The starting design is a 118-residue nanobody that sits against a patch of helices and loops on a DNA methylase, using its framework as well as its three binding loops, the CDRs. All structures and effects described here come from a structure prediction model, and real binding may differ.

Target, possibly a single domain of the enzyme: MKRSPLFSEELGIALGRRNDREYFKWFLASLLFGARISATIAVHTYQAFARHHLLRPRRILDAGWDYLVNPIMREGGYVRYDGRKSTQVLRDCQFLLSEYRGSLSRLHERATDEEDLEAKLLAFYGVGPVTTNIFLRELRPCWAKADPEPLPMVLEAARAVGLDMDAFERKSVAFARIEAGLIRLHKEVR

Starting nanobody: QVQLVESGGGLVQAGGSLRLSCAASGSSFIIYNAGWYRQAPGKQRDFLAVIFSDGEIPYADSVKGRFTISRDNAKNTAYLQMNSLKVEDTAVYYCAASFGPYSSWNYWGQGTQVTVSS

Modelled complex:
């Protein structure tokens, strides 16, 4: 588990580069993973965005709702709620551009503490606690204020394998990798 | 009022070529993004190609290497050059366009039939 790949790494997203382009890629992926759909559909849909060169907020807005539904969501196999998800993605891109000039680093800089960071993410359209957790948990090593509480399913999986999460530094890459591994283990058992 | 009119469809033998045109009339607006889709009987409308305003040109895998999208802004027209046509390419072909940044793709043509015979 300490060597489990991050979900961002499996998508070719390099959060360690600490730049807005990589943060936005992960934010977009987090919007897709945050829905109650299979991880496979979320990955394939993200890869469709990548193939169509839609990994920047302005590019997504320029493509528009109809293009996001077909071909993007359709290529990903995102057939249920494709219209709603496309609306969410567009509104969140617009919100990021209007409130933060397209910069998630700016969002982080404006946050006063961990709770305020989470509150700022919850202000995005259709972004709830699960999506906020997905986004922030792989930023633990990069963003000083990114320290979300592990999801209940992660804590349950840790208990099931006798792993003491408190033995690891919450802000470390190792902790993030263990979280990713526990999430994968939970999906394999259930 | 903007209208998109497709032309260039018809009957062609497998291995042949056709060039489709999509002209925007109404003269007030220049095509911003243009795309081509097709729909075979009983199937959903499938994406083929798009030419974005910044010059990026994604293609569907099924037509990559055989189809080429292009545009002529002076004529306010988009084109789809279709080579090495297969019977499976038989469909009604639609163009779609947007006419500004952040606008939806609200404008679609009525379609032009392409029939590929063996």
């Amino acid at each position: 588990m300490k060597r489990s790949p991050l979900f961002s790494e499996e998508l070719g997203i390099a959060l360690g580069r600490r730049n807005d382009r990589e943060y936005f890629k992960w934010f977009l992926a987090s919007l897709l993973f945050g829905a109650r759909i299979s991880a496979t559909i979320a990955v394939h849909t993200y890869q469709a965005f990548a193939r169509h060169h839609l990994l920047r907020p302005r590019r997504i807005l320029d493509a528009g709702w109809d293009y996001l539904v077909n071909p993007i969501m359709r290529e990903g196999g995102y057939v249920r709620y494709d219209g709603r998800k496309s609306t969410q993605v567009l509104r969140d891109c617009q919100f990021l551009l209007s409130e933060y000039r397209g910069s998630l680093s700016r969002l982080h800089e404006r946050a006063t503490d961990e709770e305020d960071l989470e509150a700022k993410l919850l202000a995005f359209y259709g972004v709830g606690p699960v999506t906020t957790n997905i986004f922030l948990r792989e930023l633990r090593p990069c963003w000083a204020k990114a320290d979300p509480e592990p999801l209940p399913m992660v804590l349950e999986a840790a208990r099931a394998v006798g792993l003491d999460m408190d033995a690891f530094e919450r802000k470390s890459v190792a902790f993030a990798r263990i979280e990713a591994g526990l999430i994968r283990l939970h999906k394999e058992v259930r | 009022q903007v209208q998109l009119v497709e032309s260039g469809g018809g009957l062609v033998q497998a291995g042949g070529s056709l060039r489709l045109s999509c002209a925007a009339s109404g003269s007030s607006f220049i095509i911003y993004n243009a795309g081509w889709y097709r729909q075979a009987p009983g199937k959903q409308r499938d994406f083929l190609a798009v030419i974005f305003s910044d010059g990026e040109i994604p293609y569907a895998d099924s037509v990559k290497g055989r189809f080429t999208i292009s545009r002529d802004n002076a004529k306010n027209t988009a084109y789809l050059q279709m080579n090495s046509l297969k019977v499976e390419d038989t469909a009604v072909y639609y163009c779609a366009a947007s006419f500004g940044p952040y606008s939806s793709w609200n404008y679609w043509g009525q379609g032009t039939q392409v029939t590929v015979s063996s």

At the center, binder F47, V50, F52 and W105 gather around target Y67. On one side, binder framework residues Q44, R45 and D46 hold target R74 through hydrogen bonds and a salt bridge. On another, the binder's acidic CDR2 residues D54 and E56 meet target R59.

## Candidate 1: P58->D/P101->S

Binder P58 in CDR2 rests on target H52, while binder P101 in CDR3 only grazes target D62. The pair is predicted to be strongly deleterious. No reliable pose emerges, so the cause is uncertain, though a charge may be costly where proline offered a nonpolar surface.

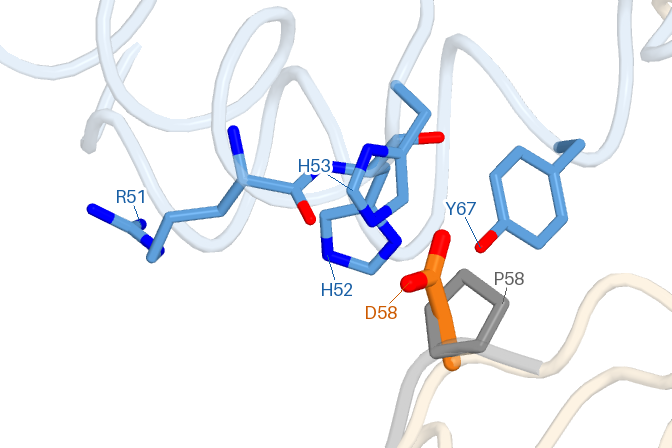
P58->D is overlaid on the earlier pose near target H52 and H53, with the old side chain gray, the new one orange and target residues blue. Each close-up shows one of several predicted models, with close polar atoms joined by dashes; only those that persist from model to model count as bonds in the text.

## Candidate 2: F52->Y/W105->Y

Binder F52 in CDR2 touches target L54, A63 and Y67. Binder W105 in CDR3 lies against target D66 and Y67 and hydrogen bonds to D66 and the A63 backbone. This candidate is predicted to bind much more weakly and cannot be placed with confidence. Burying a hydroxyl at 52 or losing the indole at 105 could each be responsible.

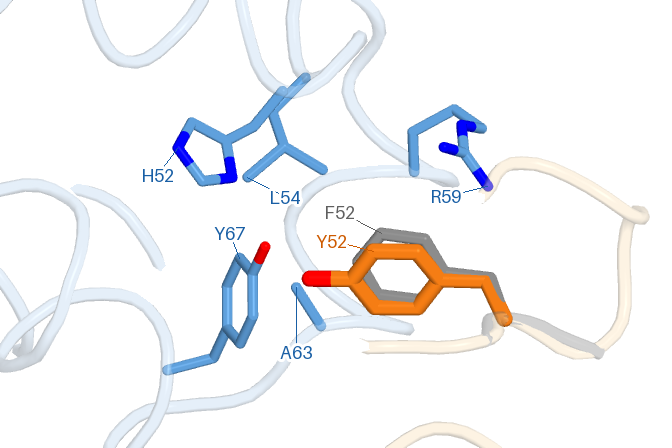
F52->Y is overlaid on the earlier pose among target L54, A63 and Y67.

## Candidate 3: F52->L/Y102->S

Smaller residues replace binder F52, beside target Y67, and binder Y102 in CDR3, which leans on target L61. The predicted effect is strongly deleterious, leaving no dependable pose. Lost aromatic packing is a plausible cause at either site.

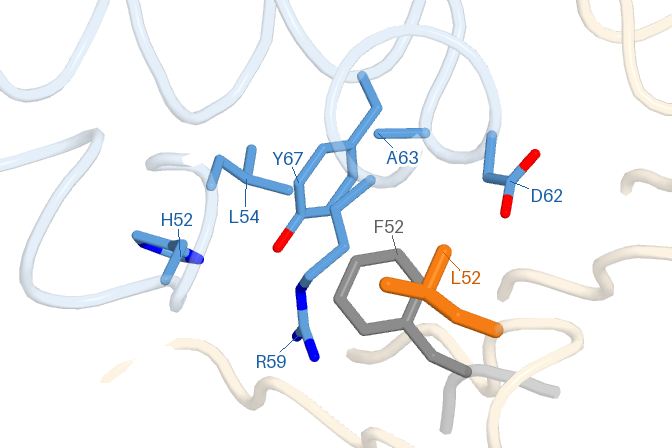
F52->L is shown with target L54, A63 and Y67.

## Candidate 4: P58->V

Only the binder proline against target H52 changes here. The mutation is predicted to be strongly beneficial, making this the best design so far. Valine touches the same histidine, so the contacts alone do not explain the gain. It may suit the local backbone better, since it favors extended strands and restores the amide hydrogen that proline lacks.

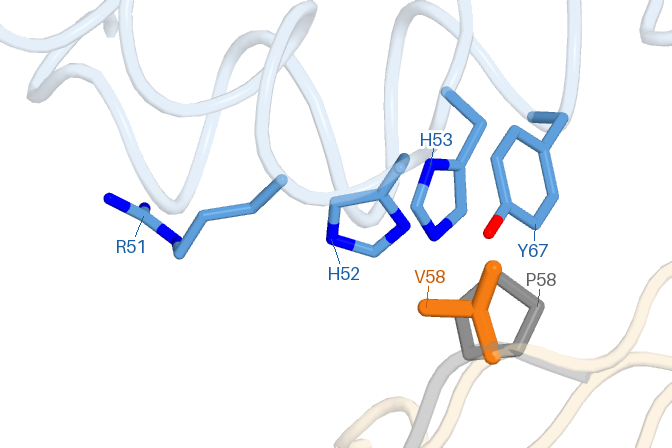
P58->V appears beside target H52 and H53.

## Candidate 5: E56->R/V58->Y

Binder E56 now hydrogen bonds to target H53 and touches target R59, while binder V58 meets target H52. Replacing both is predicted to make the nanobody bind far more weakly. The pose is unresolved, but arginine could repel target R59, and tyrosine may be too large for its site.

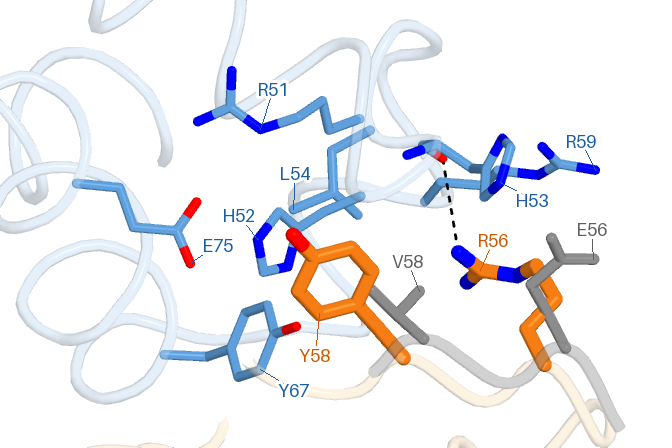
E56->R/V58->Y is shown with target H52, H53 and R59.

## Candidate 6: S28->N/V58->P

Binder S28 in CDR1 has no lasting target contact, and binder V58, against target H52, reverts to proline. Together they are predicted to be strongly deleterious. The asparagine stays off the target and proline still touches H52. Given candidate 4, losing valine is the likely cause.

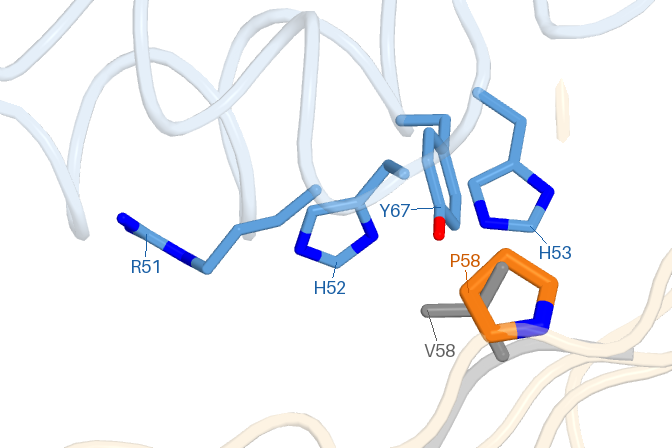
V58->P appears beside target H52 and H53.

## Candidate 7: Y32->H/V50->L

Binder Y32 in CDR1 lies against target D62, and binder V50 in CDR2 against target Y67. The variant is predicted to bind much more weakly. Histidine hydrogen bonds to D62 and leucine still meets Y67, but binder F52 trades target Y67 for R59, and binder W105 loses its bond to the target A63 backbone. The larger leucine may displace its neighbors, although its effect is not isolated.

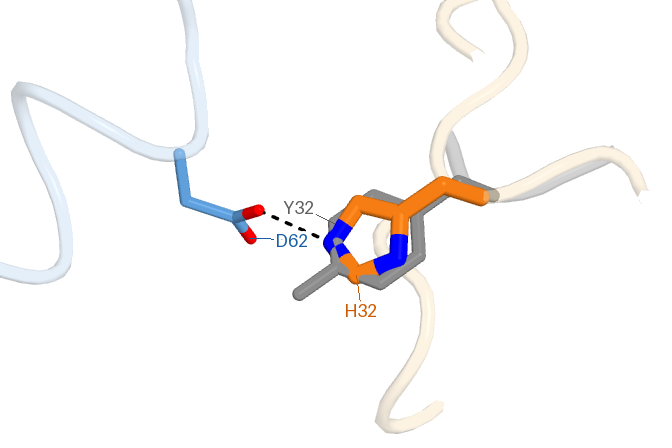
Y32->H is shown next to target D62.

## Candidate 8: F52->R

In the best design so far, binder F52 sits on target A63 and Y67. Arginine here is predicted to be strongly deleterious, and no convincing pose remains. This single mutation suggests that the nonpolar patch accommodates a flat ring much better than a flexible, charged chain.

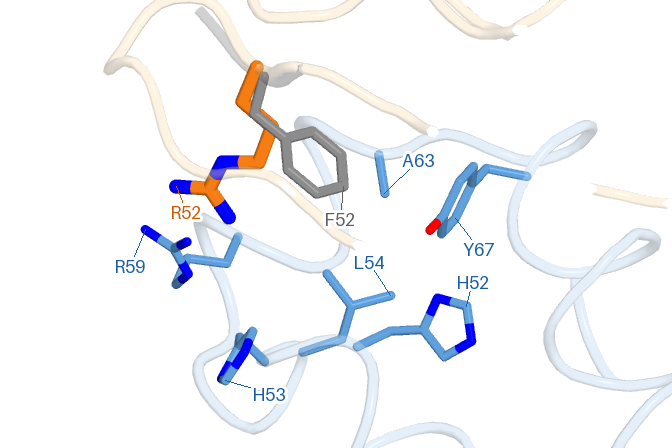
F52->R is overlaid on the earlier pose near target A63 and Y67.

## Candidate 9: Y32->L/Y102->D

Binder Y32 touches target D62, while binder Y102 contacts target L61 and D62 and hydrogen bonds to target R58. The combination is predicted to be deleterious. Leucine keeps the D62 contact, but aspartate finds no steady partner, and the binder W105 backbone loses its bond to target D66. Aspartate may be too short to reach target R58.

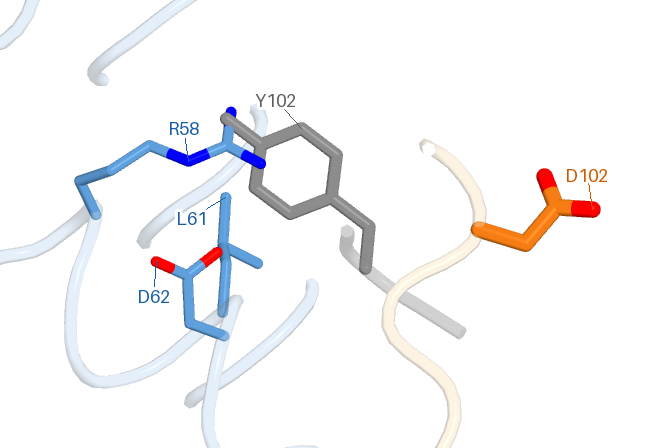
Y102->D is shown with target R58, L61 and D62.

## Candidate 10: V58->W

Tryptophan replaces the binder valine resting on target H52. The nanobody is predicted to bind far more weakly, and its placement becomes uncertain. The site probably lacks room for a large ring, which would also fit candidate 5.

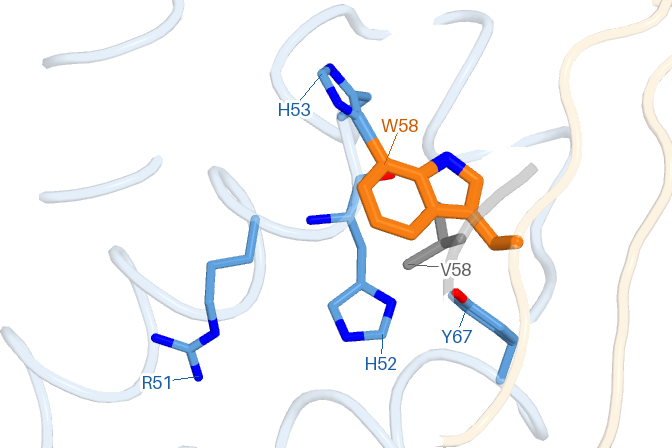
V58->W appears among target H52, H53 and Y67.

## Candidate 11: Y102->E/N106->S

Both mutations lie in CDR3, where binder Y102 contacts target R58, L61 and D62, and binder N106 has no regular partner. The pair is predicted to be beneficial and is carried forward. Glutamate forms a salt bridge with target R58, serine makes no steady contact, and binder W105 gives up its bond to the target A63 backbone. Glutamate's longer reach than aspartate may explain the gain, though serine could help indirectly.

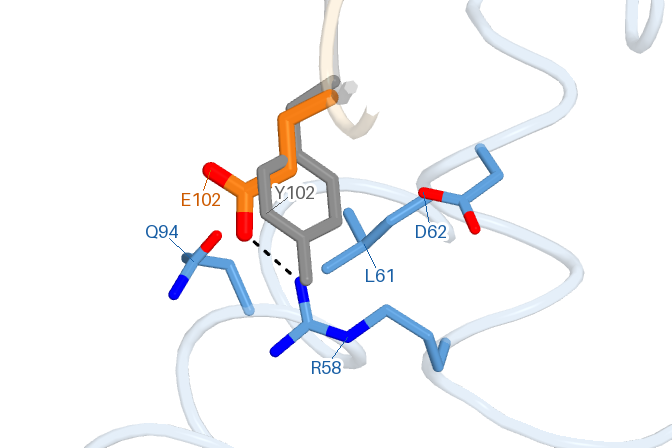
Y102->E is shown with target R58, L61 and D62.

## Candidate 12: E56->D/S103->P

At this stage binder E56 rests on target H53, and binder S103 in CDR3 just brushes target D62. This candidate is predicted to bind more tightly and becomes the best design so far. Aspartate hydrogen bonds to target H53 and forms a salt bridge with target R59. Proline settles against target D62 and G64, and binder S104 gains a hydrogen bond to the target W65 backbone. A better-placed charge, a stiffer loop or both may contribute.

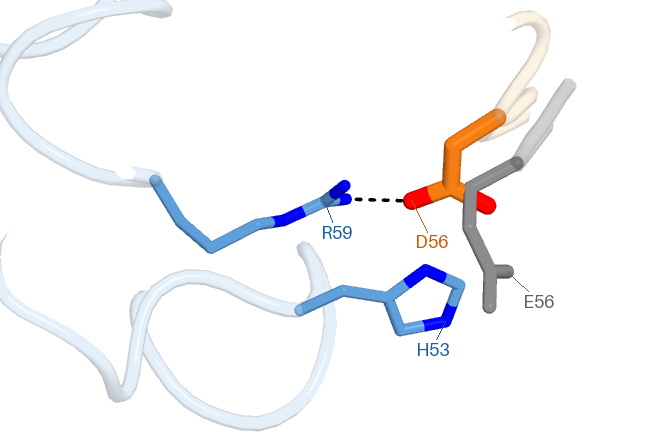
E56->D appears with target H53 and R59.

## Candidate 13: D56->Y

Tyrosine replaces the binder aspartate that links target H53 and R59. The change is predicted to be strongly deleterious. The nanobody shifts, tyrosine lands on target R91, and the bonds from binder S104 and W105 to target W65 and D66 disappear. The small acid probably helps hold the whole interface in register.

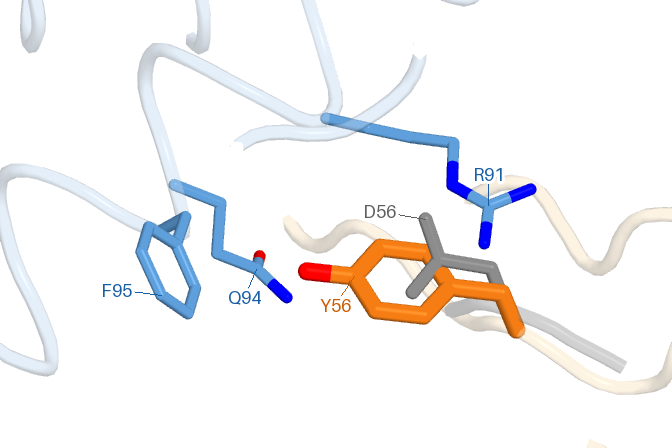
D56->Y is shown near target R91, Q94 and F95, with the old binder overlaid on the new pose.

## Candidate 14: F52->R/S98->K

Binder F52 still contacts target A63 and Y67, whereas binder S98 in CDR3 has no stable contact. With both made basic, the nanobody is predicted to bind much more weakly and has no trustworthy pose. Candidate 8 suggests that the arginine is enough to account for this.

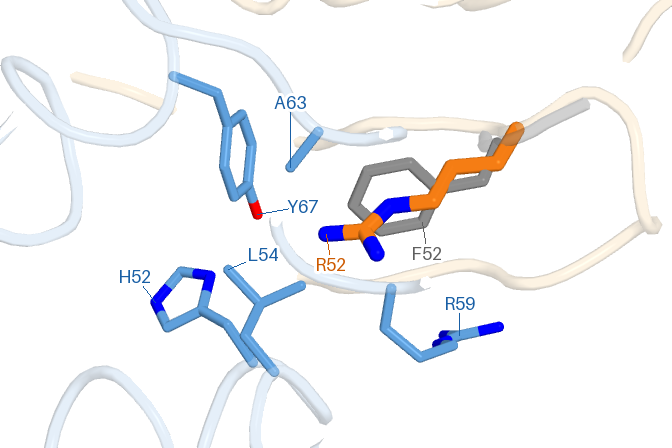
F52->R is superimposed on the earlier pose beside target L54, A63 and Y67.

## Candidate 15: I30->S/S98->K

Neither binder I30 in CDR1 nor binder S98 consistently touches the target. These mutations are predicted to be neutral and are not kept. Lysine hydrogen bonds to the target D62 backbone, and binder S106 engages target D66. Meanwhile binder P103 leaves target D62, and binder S104 and W105 lose their bonds to target W65 and D66. The gains and losses appear to cancel.

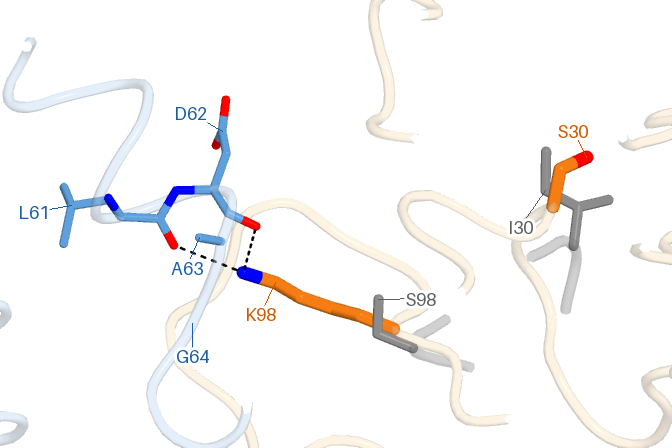
I30->S/S98->K is shown with target L61, D62, A63 and G64.

## Candidate 16: F52->S/P103->T

Binder F52 covers target A63 and Y67, and binder P103 lies on target D62 and G64. Mutating both is predicted to be strongly deleterious. The nanobody adopts a different pose, with serine off the target and threonine touching target W65 and hydrogen bonding to target D82. These new bonds probably cannot repay the loss of the original packing.

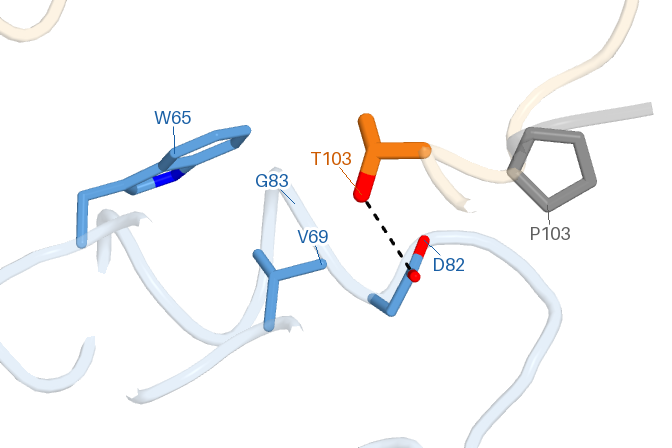
P103->T is shown near target W65 and D82, with the old binder overlaid on the new pose.

## What the predictions favor

The best design overall is candidate 12, which carries E56->D/P58->V/Y102->E/S103->P/N106->S. It has a confidently modelled interface and is predicted to bind much more tightly than the start.

Final nanobody: QVQLVESGGGLVQAGGSLRLSCAASGSSFIIYNAGWYRQAPGKQRDFLAVIFSDGDIVYADSVKGRFTISRDNAKNTAYLQMNSLKVEDTAVYYCAASFGPEPSWSYWGQGTQVTVSS

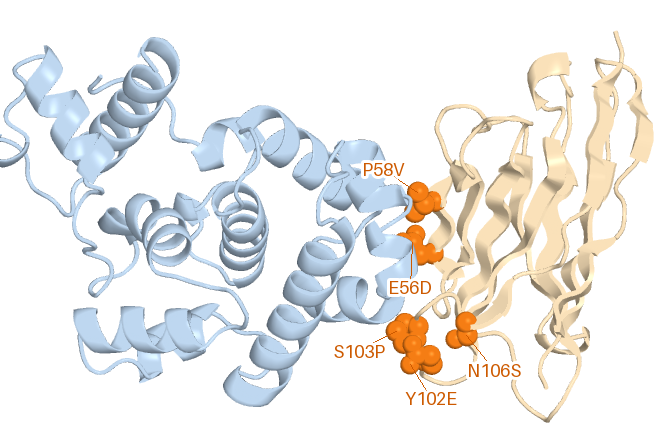
The final complex shows the target in pale blue and the binder in pale orange, with side chains that differ from the start as orange spheres.

The predictions favor a hydrophobic center around target Y67, built from binder F47, V50, F52 and W105. Every candidate altering it fares much worse, although only F52->R is tested alone. Binder Y32 and N33 supply polar contacts to target D62, and binder Y37, Q44, R45 and D46 hold the target N70 and R74 region. Those framework residues are never mutated, so their importance is inferred from contacts.

Around this center, the clearest preference is for compact, nonpolar valine at binder position 58. A short acid is favored at 56, facing target H53 and R59. Proline at binder 103 and glutamate at 102 each belong to a beneficial pair, but the glutamate's salt bridge is not among the final design's steady contacts, so its role is less certain.

The predictions argue against proline or large rings at binder 58, arginine or tyrosine at 56, and giving up phenylalanine at 52. They also give little reason to add a hydrogen bond when existing contacts are lost in exchange.